Scientist: The target is U-scoloptoxin(16)-Er7a from Ethmostigmus rubripes: WLSIGKIAIKDGKCDPKNGNLYAIGEKWYNDEDCFEITCVQGDKGSVAQQVASCPVHAVKPGCELVFPGGTYPKCCPYYECPNS

The starting minibinder is: NSVRNNPLLSMEYLIYLLQNFDEVSLDRLEKIIRALGEEVKNEPEYLRKFFREIRRLFRKLKGLPKGSREARQTIRKIIYYIQQSVAELMQ

Modelled complex:
Amino acid sequence: WLSIGKIAIKDGKCDPKNGNLYAIGEKWYNDEDCFEITCVQGDKGSVAQQVASCPVHAVKPGCELVFPGGTYPKCCPYYECPNS
Amino acid sequence: NSVRNNPLLSMEYLIYLLQNFDEVSLDRLEKIIRALGEEVKNEPEYLRKFFREIRRLFRKLKGLPKGSREARQTIRKIIYYIQQSVAELMQ
């Protein structure tokens, strides 16, 4: 799932306040919220952030929804089924 | 199916909350959870099981320090379970 939002700008680059600046096309990750973030072209020569969040899946009856750790997309929830 | 007409349960709103956690309050979550409860009360057991898990997580959230890492993770889980339930109800 993709969305575009505002982000702080420094020296013409995206500034997510993590100690780095990112040019258009560069990516970084928010592991706590399980996001992949891309610096993209914004309005009037500015920049914006494109946020990729985890997909929503059809419910699998009889399976457990697992919230793993790691970096997007490994941190995305998945169904773990008995006997598999 | 009344879930399609409830703005608290729209997929767009739920995604907005995931990307704006600072705007997620206990009162707002409780309203969303109550709305989902009305939609799932007559549904199959696997959806009611999801709702019981949402309520357990919400009770846990009330006992966590506001703004803590564990509270953020709990909110993310609650919203994801709600998204799963809404997607199933809209099929």

Colleague: Every structure and outcome here comes from computational prediction, with nothing measured in a lab.

Scientist: What does the binder edit E88->S do to the interaction?

Colleague: It is predicted to tighten it greatly, and is carried forward. The starting design cannot be placed reliably on the target, whereas S88, in helix 4, hydrogen-bonds to the backbone of target V59. A small hydroxyl probably fits against that backbone where a long, charged glutamate cannot.

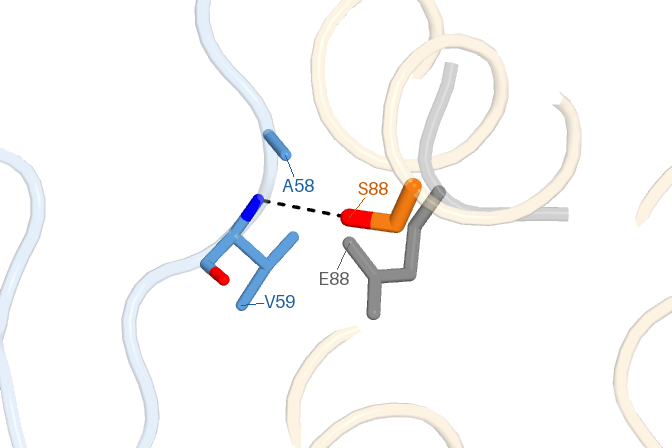
Binder E88->S beside target A58 and V59, with the old side chain gray, the new one orange and target residues blue. These views use one predicted model apiece and draw its polar contacts as dashes; only those that persist from model to model count as bonds in the text.

Scientist: Is K77->I an upgrade over the best design so far?

Colleague: No, it's a predicted downgrade, so K77 stays. Either side chain rests against target F67 from helix 4, but the mutant loses the salt bridge between binder R72 and target D33. The cost may therefore be indirect.

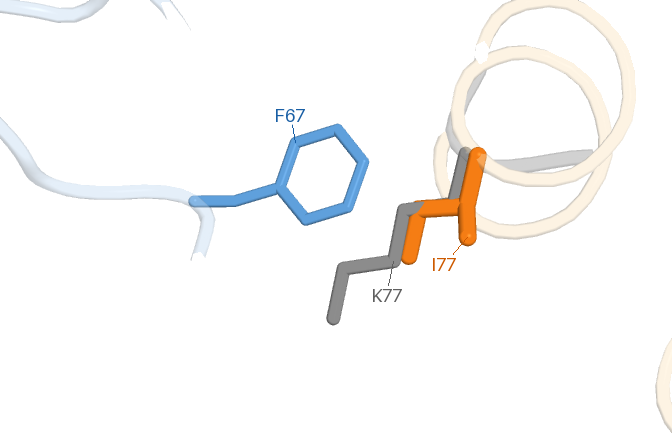
Binder K77->I beside target F67.

Scientist: Is Y80->I expected to enhance or reduce affinity?

Colleague: It's expected to enhance it, and is kept. Like tyrosine, isoleucine at this helix 4 position meets target F67 and P77, and binder Q84 now reaches target L65. A smaller hydrophobic residue may let the helix settle better on this nonpolar patch.

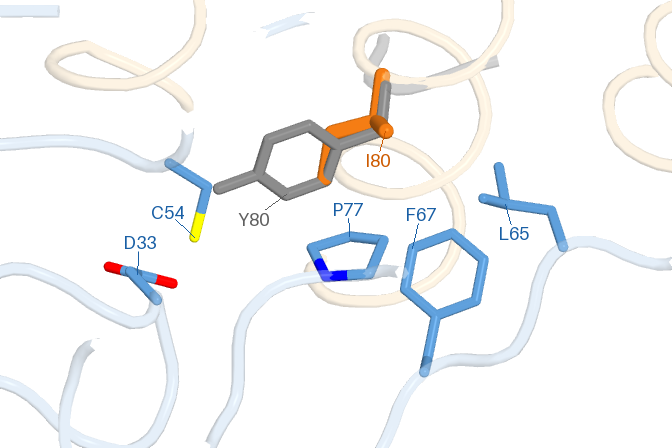
Binder Y80->I among target L65, F67 and P77.

Scientist: Should I15->E go into affinity maturation?

Colleague: Yes, it boosts predicted binding and joins the design. This helix 1 position keeps its contact with target W1 and adds a hydrogen bond to target S53. Glutamate seems to offer both a carbon stem for the tryptophan and a polar tip for the serine.

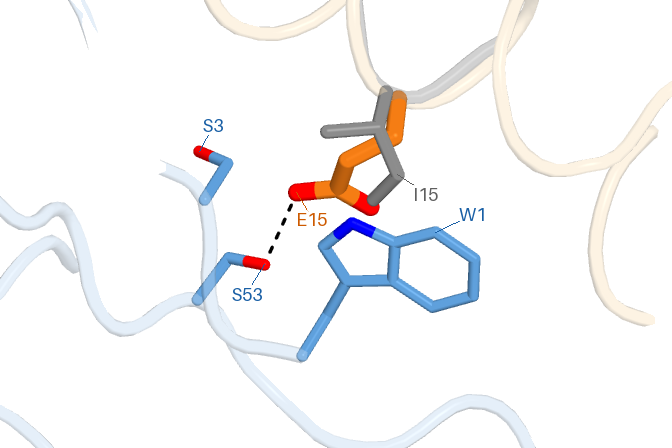
Binder I15->E near target W1, S3 and S53.

Scientist: Should I prioritize Y46->E when choosing binders to make?

Colleague: No, modelled binding falls sharply, so Y46 stays. In helix 3, the tyrosine lies against target V59 and P61, while glutamate keeps only P61. Binder S88 gains a contact with target V59, but that apparently cannot offset trading a ring for a charge beside nonpolar residues.

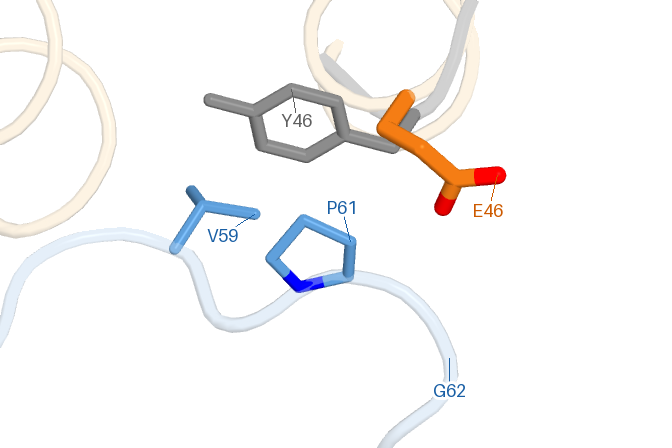
Binder Y46->E near target V59, P61 and G62.

Scientist: Is the Q83->W mutant predicted to be the better binder?

Colleague: No, it's predicted to be far worse, and is dropped. Glutamine in helix 4 touches target V56, and tryptophan extends that to W1 and P55. Although binder Q19 gains a hydrogen bond to target S53, binder E15 loses its own, and M11 and E12 leave target W1. The bulky ring probably crowds out helix 1.

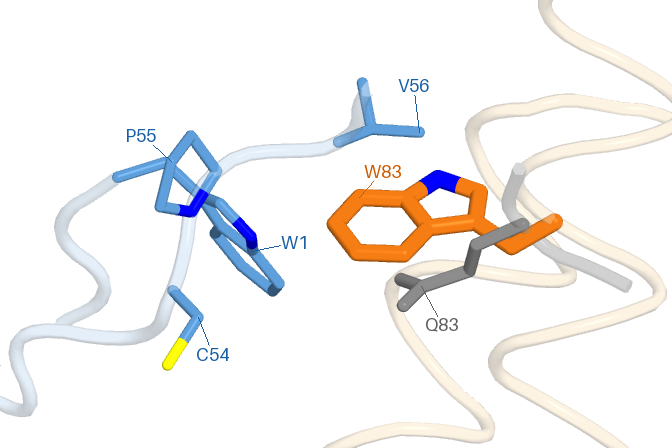
Binder Q83->W among target W1, P55 and V56.

Scientist: What does M11->P + Q19->A + E43->R do to the interaction?

Colleague: It loosens the predicted interaction, so none is kept. In helix 1, proline retains methionine's contact with target W1 but loses V56. Alanine gives up glutamine's hydrogen bond to target S3 and contact with V51, and only grazes F35, which binder L18 now meets. Loop position 43 makes no lasting contact either way. The helix 1 losses could explain the result, but their shares cannot be separated.

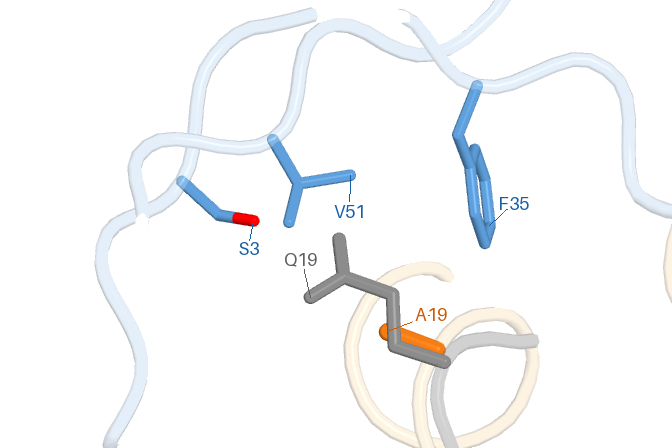
Binder Q19->A near target S3, F35 and V51.

Scientist: Is E15->Q + F50->Y + Q84->M an upgrade?

Colleague: No, it's a large predicted downgrade, and is set aside. Position 15 keeps target W1 and S53, and position 50, in helix 3, keeps target V59. In helix 4, methionine reaches target V59, L65 and Y79 but gives up glutamine's contact and backbone hydrogen bond with H57. Binder I80 also leaves target P77, while binder R69 meets target E32. Losing the backbone bond is a plausible cause, though no edit is isolated.

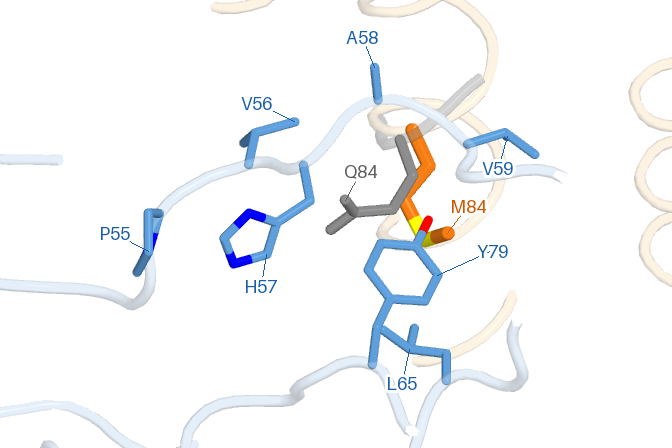
Binder Q84->M among target H57, V59, L65 and Y79.

Scientist: Would you expect F21->K + F50->T + Q84->H to enhance or reduce affinity?

Colleague: It's expected to enhance it, and all three carry forward. Histidine preserves the contact and backbone bond with target H57, nestles against V56, L65 and Y79, and hydrogen-bonds to Y79. In a binder loop, K21 forms a salt bridge with target D33, which phenylalanine only brushes and binder R72 now releases. T50 largely withdraws from target V59. Elsewhere, binder L18 meets target F35, and binder K49 pairs with target E64. The polar ring and new charge pairs may all help, but the credit belongs to the set.

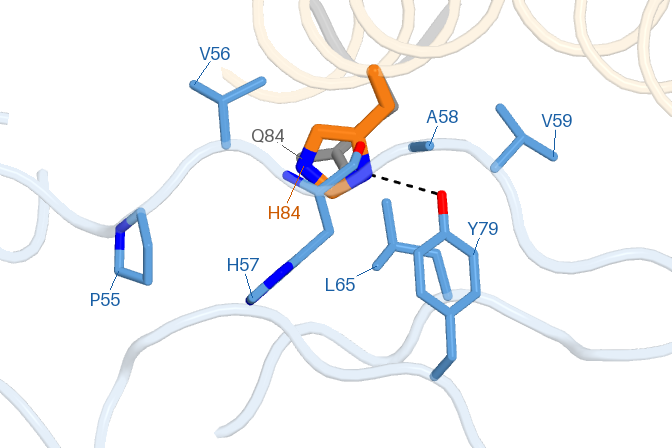
Binder Q84->H among target V56, H57, L65 and Y79.

Scientist: Should Q73->N go into affinity maturation?

Colleague: It's optional, as predicted binding is about the same. Neither amide holds a steady contact with the target from this helix 4 position, and Q73 stays.

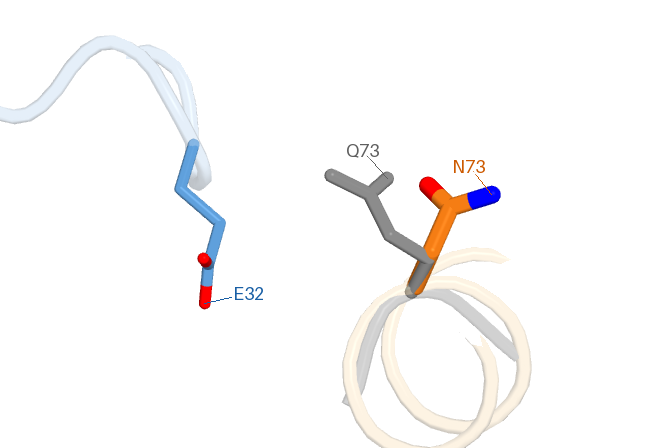
Binder Q73->N near target E32.

Scientist: Should I prioritize L18->Y + R76->Q + S88->E?

Colleague: No, computed binding drops steeply, so the design is unchanged. Tyrosine in helix 1 keeps target F35 and adds a hydrogen bond to the D33 backbone. In helix 4, position 76 trades its contact and backbone bond with target D33 for a bond to the E32 backbone. E88 touches target A58 but loses serine's bond to V59. Binder M11 leaves target W1, and binder Q19 leaves target F35 and V51. Binder R72 does gain a salt bridge with target D33, and binder H84 a backbone bond with target V59. Restoring E88 is a likely contributor, given the first mutant.

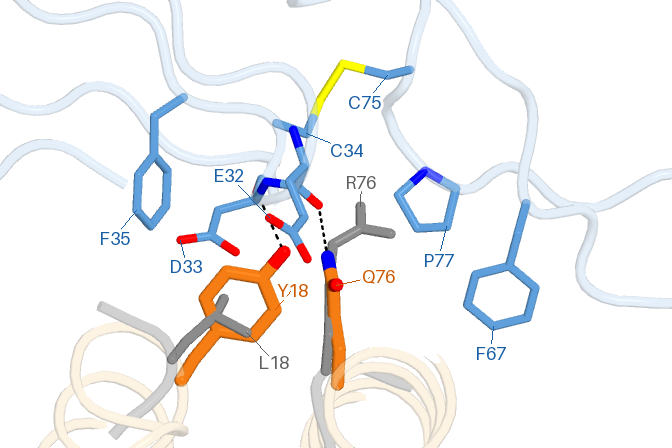
Binder R76->Q and L18->Y near target E32, D33 and F35.

Scientist: Is the Q19->I mutant predicted to bind better?

Colleague: No, it's predicted to be comparable, and Q19 stays. Isoleucine loses the hydrogen bond to target S3 but still covers F35 and V51, suggesting that nonpolar contact can suffice here.

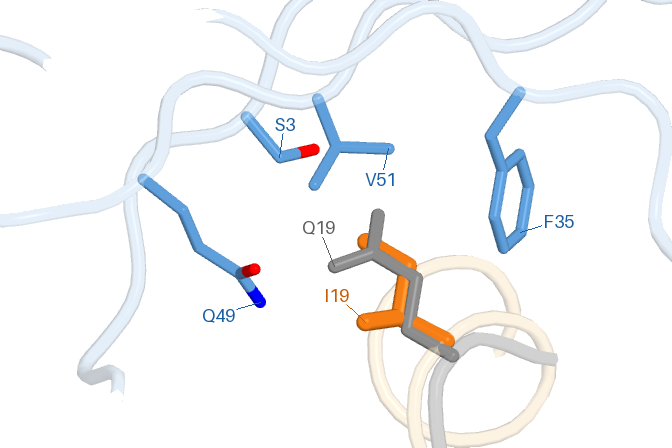
Binder Q19->I near target S3, F35 and V51.

Scientist: What does R72->Y + R76->K + Q83->V do to the interaction?

Colleague: It's predicted to loosen it greatly, and is dropped. In the best design so far, these helix 4 residues supply a salt bridge to target E32, a backbone bond to D33 and contact with V56. The mutant has no reliable placement, so its contacts cannot explain the loss.

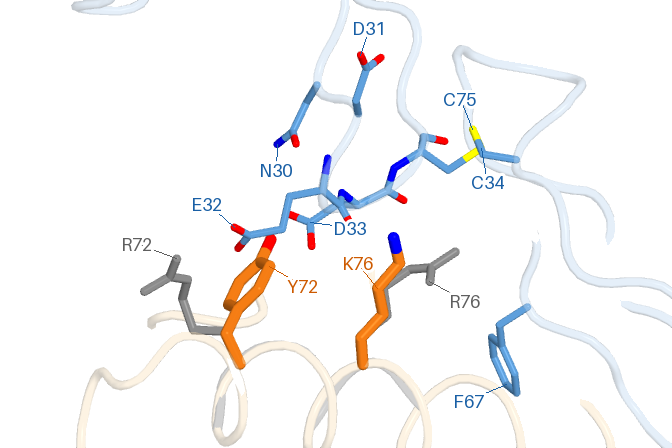
Binder R76->K and R72->Y near target E32 and D33, with the mutant laid onto the earlier design's pose.

Scientist: Is M11->Q + L47->N + R72->E an upgrade?

Colleague: No, it's a predicted downgrade, and isn't kept. Position 11 holds target W1 but loses V56. Position 47, in helix 3, still touches target V59, while position 72 loses its salt bridge to target E32, whose backbone binder Q73 now bonds. Binder L18 leaves target F35, and binder Y46 leaves target V59 and P61. Together, the edits may unsettle the hydrophobic contacts.

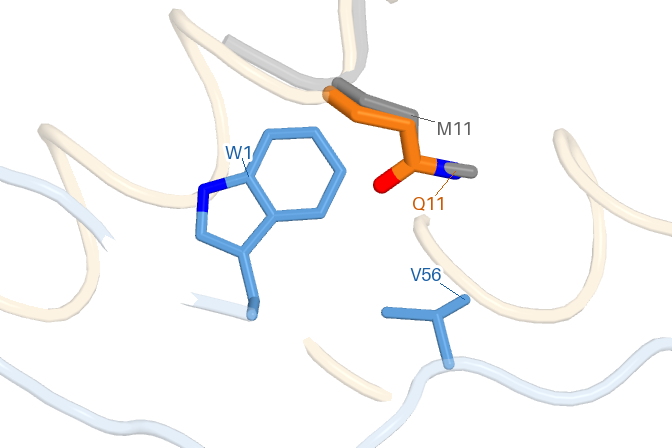
Binder M11->Q beside target W1 and V56.

Scientist: Is R72->H expected to enhance or reduce affinity?

Colleague: It's expected to do neither, so R72 stays. The salt bridge to target E32 disappears, but binder R69 touches that residue and binder Q73 hydrogen-bonds to its backbone, perhaps compensating.

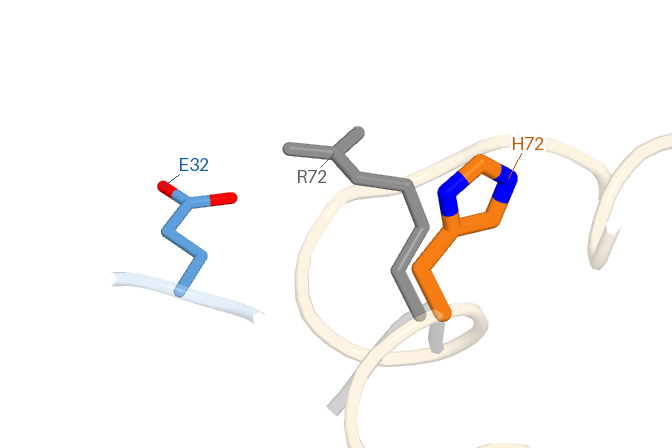
Binder R72->H near target E32.

Scientist: Should E15->D + L18->K + R76->H go into affinity maturation?

Colleague: No, it undermines predicted binding and is left out. Aspartate stays against target W1 and hydrogen-bonds there instead of to S53. Lysine keeps leucine's contact with target F35, and histidine touches target D33 without arginine's backbone bond. Shorter reach at 15 and 76, or charge at 18, could be responsible.

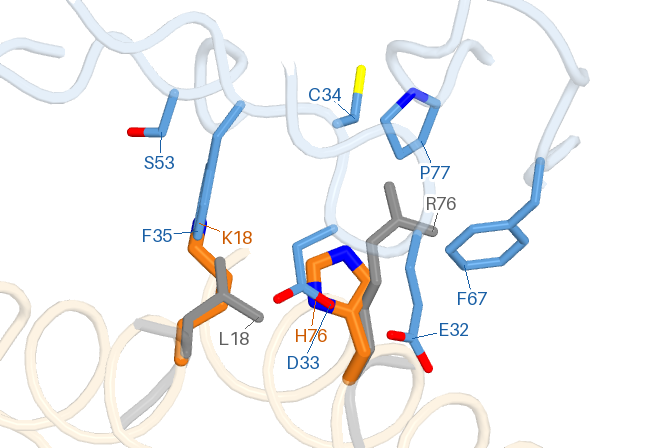
Binder R76->H and L18->K near target D33 and F35.

Scientist: Should I prioritize Y46->H?

Colleague: There's no particular reason to; modelled binding holds level, and Y46 stays. Histidine keeps both target V59 and P61. Set beside the glutamate result, this suggests that a ring spanning them is what matters.

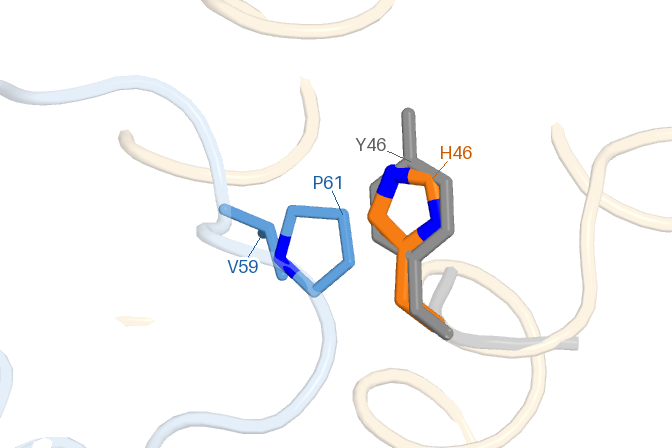
Binder Y46->H beside target V59 and P61.

Scientist: Is the mutant with E15->Q alone predicted to be the better binder?

Colleague: No, it's predicted to be comparable, so E15 stays. Glutamine preserves the contact with target W1 and the bond to S53, though binder R76 loses its bond to the target D33 backbone. The charge seems dispensable, which points toward Q84->M or F50->Y in the earlier combination, although the surrounding sequence differs.

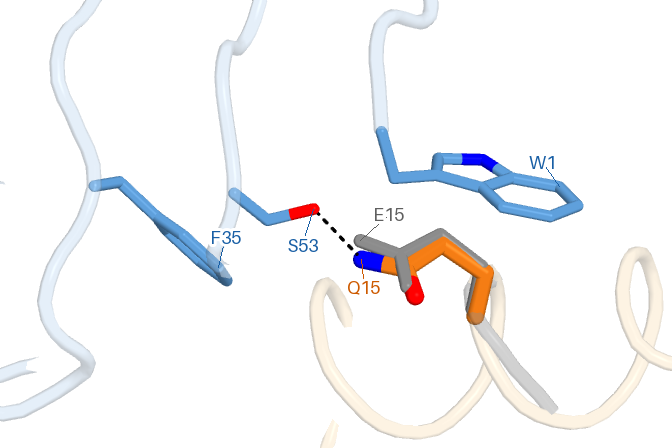
Binder E15->Q near target W1, F35 and S53.

Scientist: What does E12->I do to the interaction?

Colleague: It loosens the predicted interaction, so E12 stays. Glutamate in helix 1 leans on target W1, whereas isoleucine makes no lasting contact, perhaps for lack of reach. Binder R76 also loses its bond to the target D33 backbone.

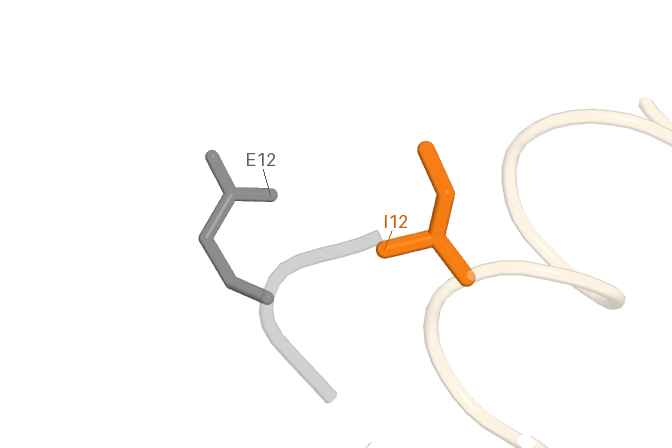
Binder E12->I, with the old binder laid onto the new pose and no target residue close enough to draw.

Scientist: Which design is best overall?

Colleague: The one carrying I15->E + F21->K + F50->T + Y80->I + Q84->H + E88->S. It has a confidently modelled interface and is predicted to bind far better than the start: NSVRNNPLLSMEYLEYLLQNKDEVSLDRLEKIIRALGEEVKNEPEYLRKTFREIRRLFRKLKGLPKGSREARQTIRKIIIYIQHSVASLMQ

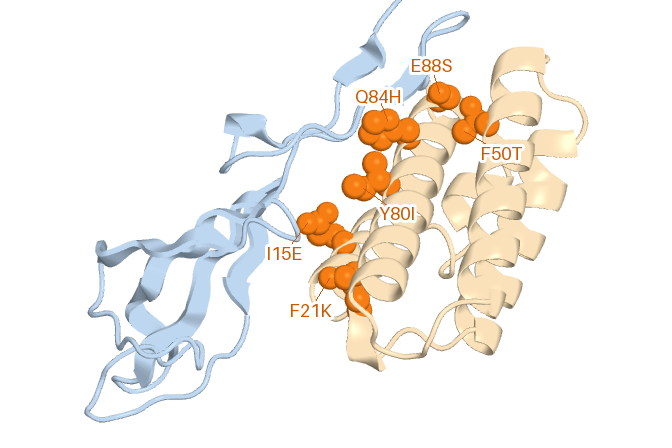
The final complex, with the target pale blue, the binder pale orange and side chains that differ from the start as orange spheres.

Scientist: What does this target want from a binder?

Colleague: In helix 4, the predictions favor a small hydrogen-bonding residue at 88 for the target V59 backbone, and a compact hydrophobic one at 80 for target F67 and P77. Histidine at 84, bonding to target H57 and Y79, and arginine at 76 and loop lysine at 21, both facing target D33, are supported only by combined edits.

In helix 1, they favor glutamate or glutamine at 15 to span target W1 and S53, with binder M11 and E12 also against that tryptophan, and enough side chain at 19 to cover target F35 and V51. In helix 3, they favor a ring at 46 over target V59 and P61. Positions 72 and 73 tolerate some change. The predictions argue against glutamate at binder positions 46 and 88, tryptophan at 83, and isoleucine at 12 or 77.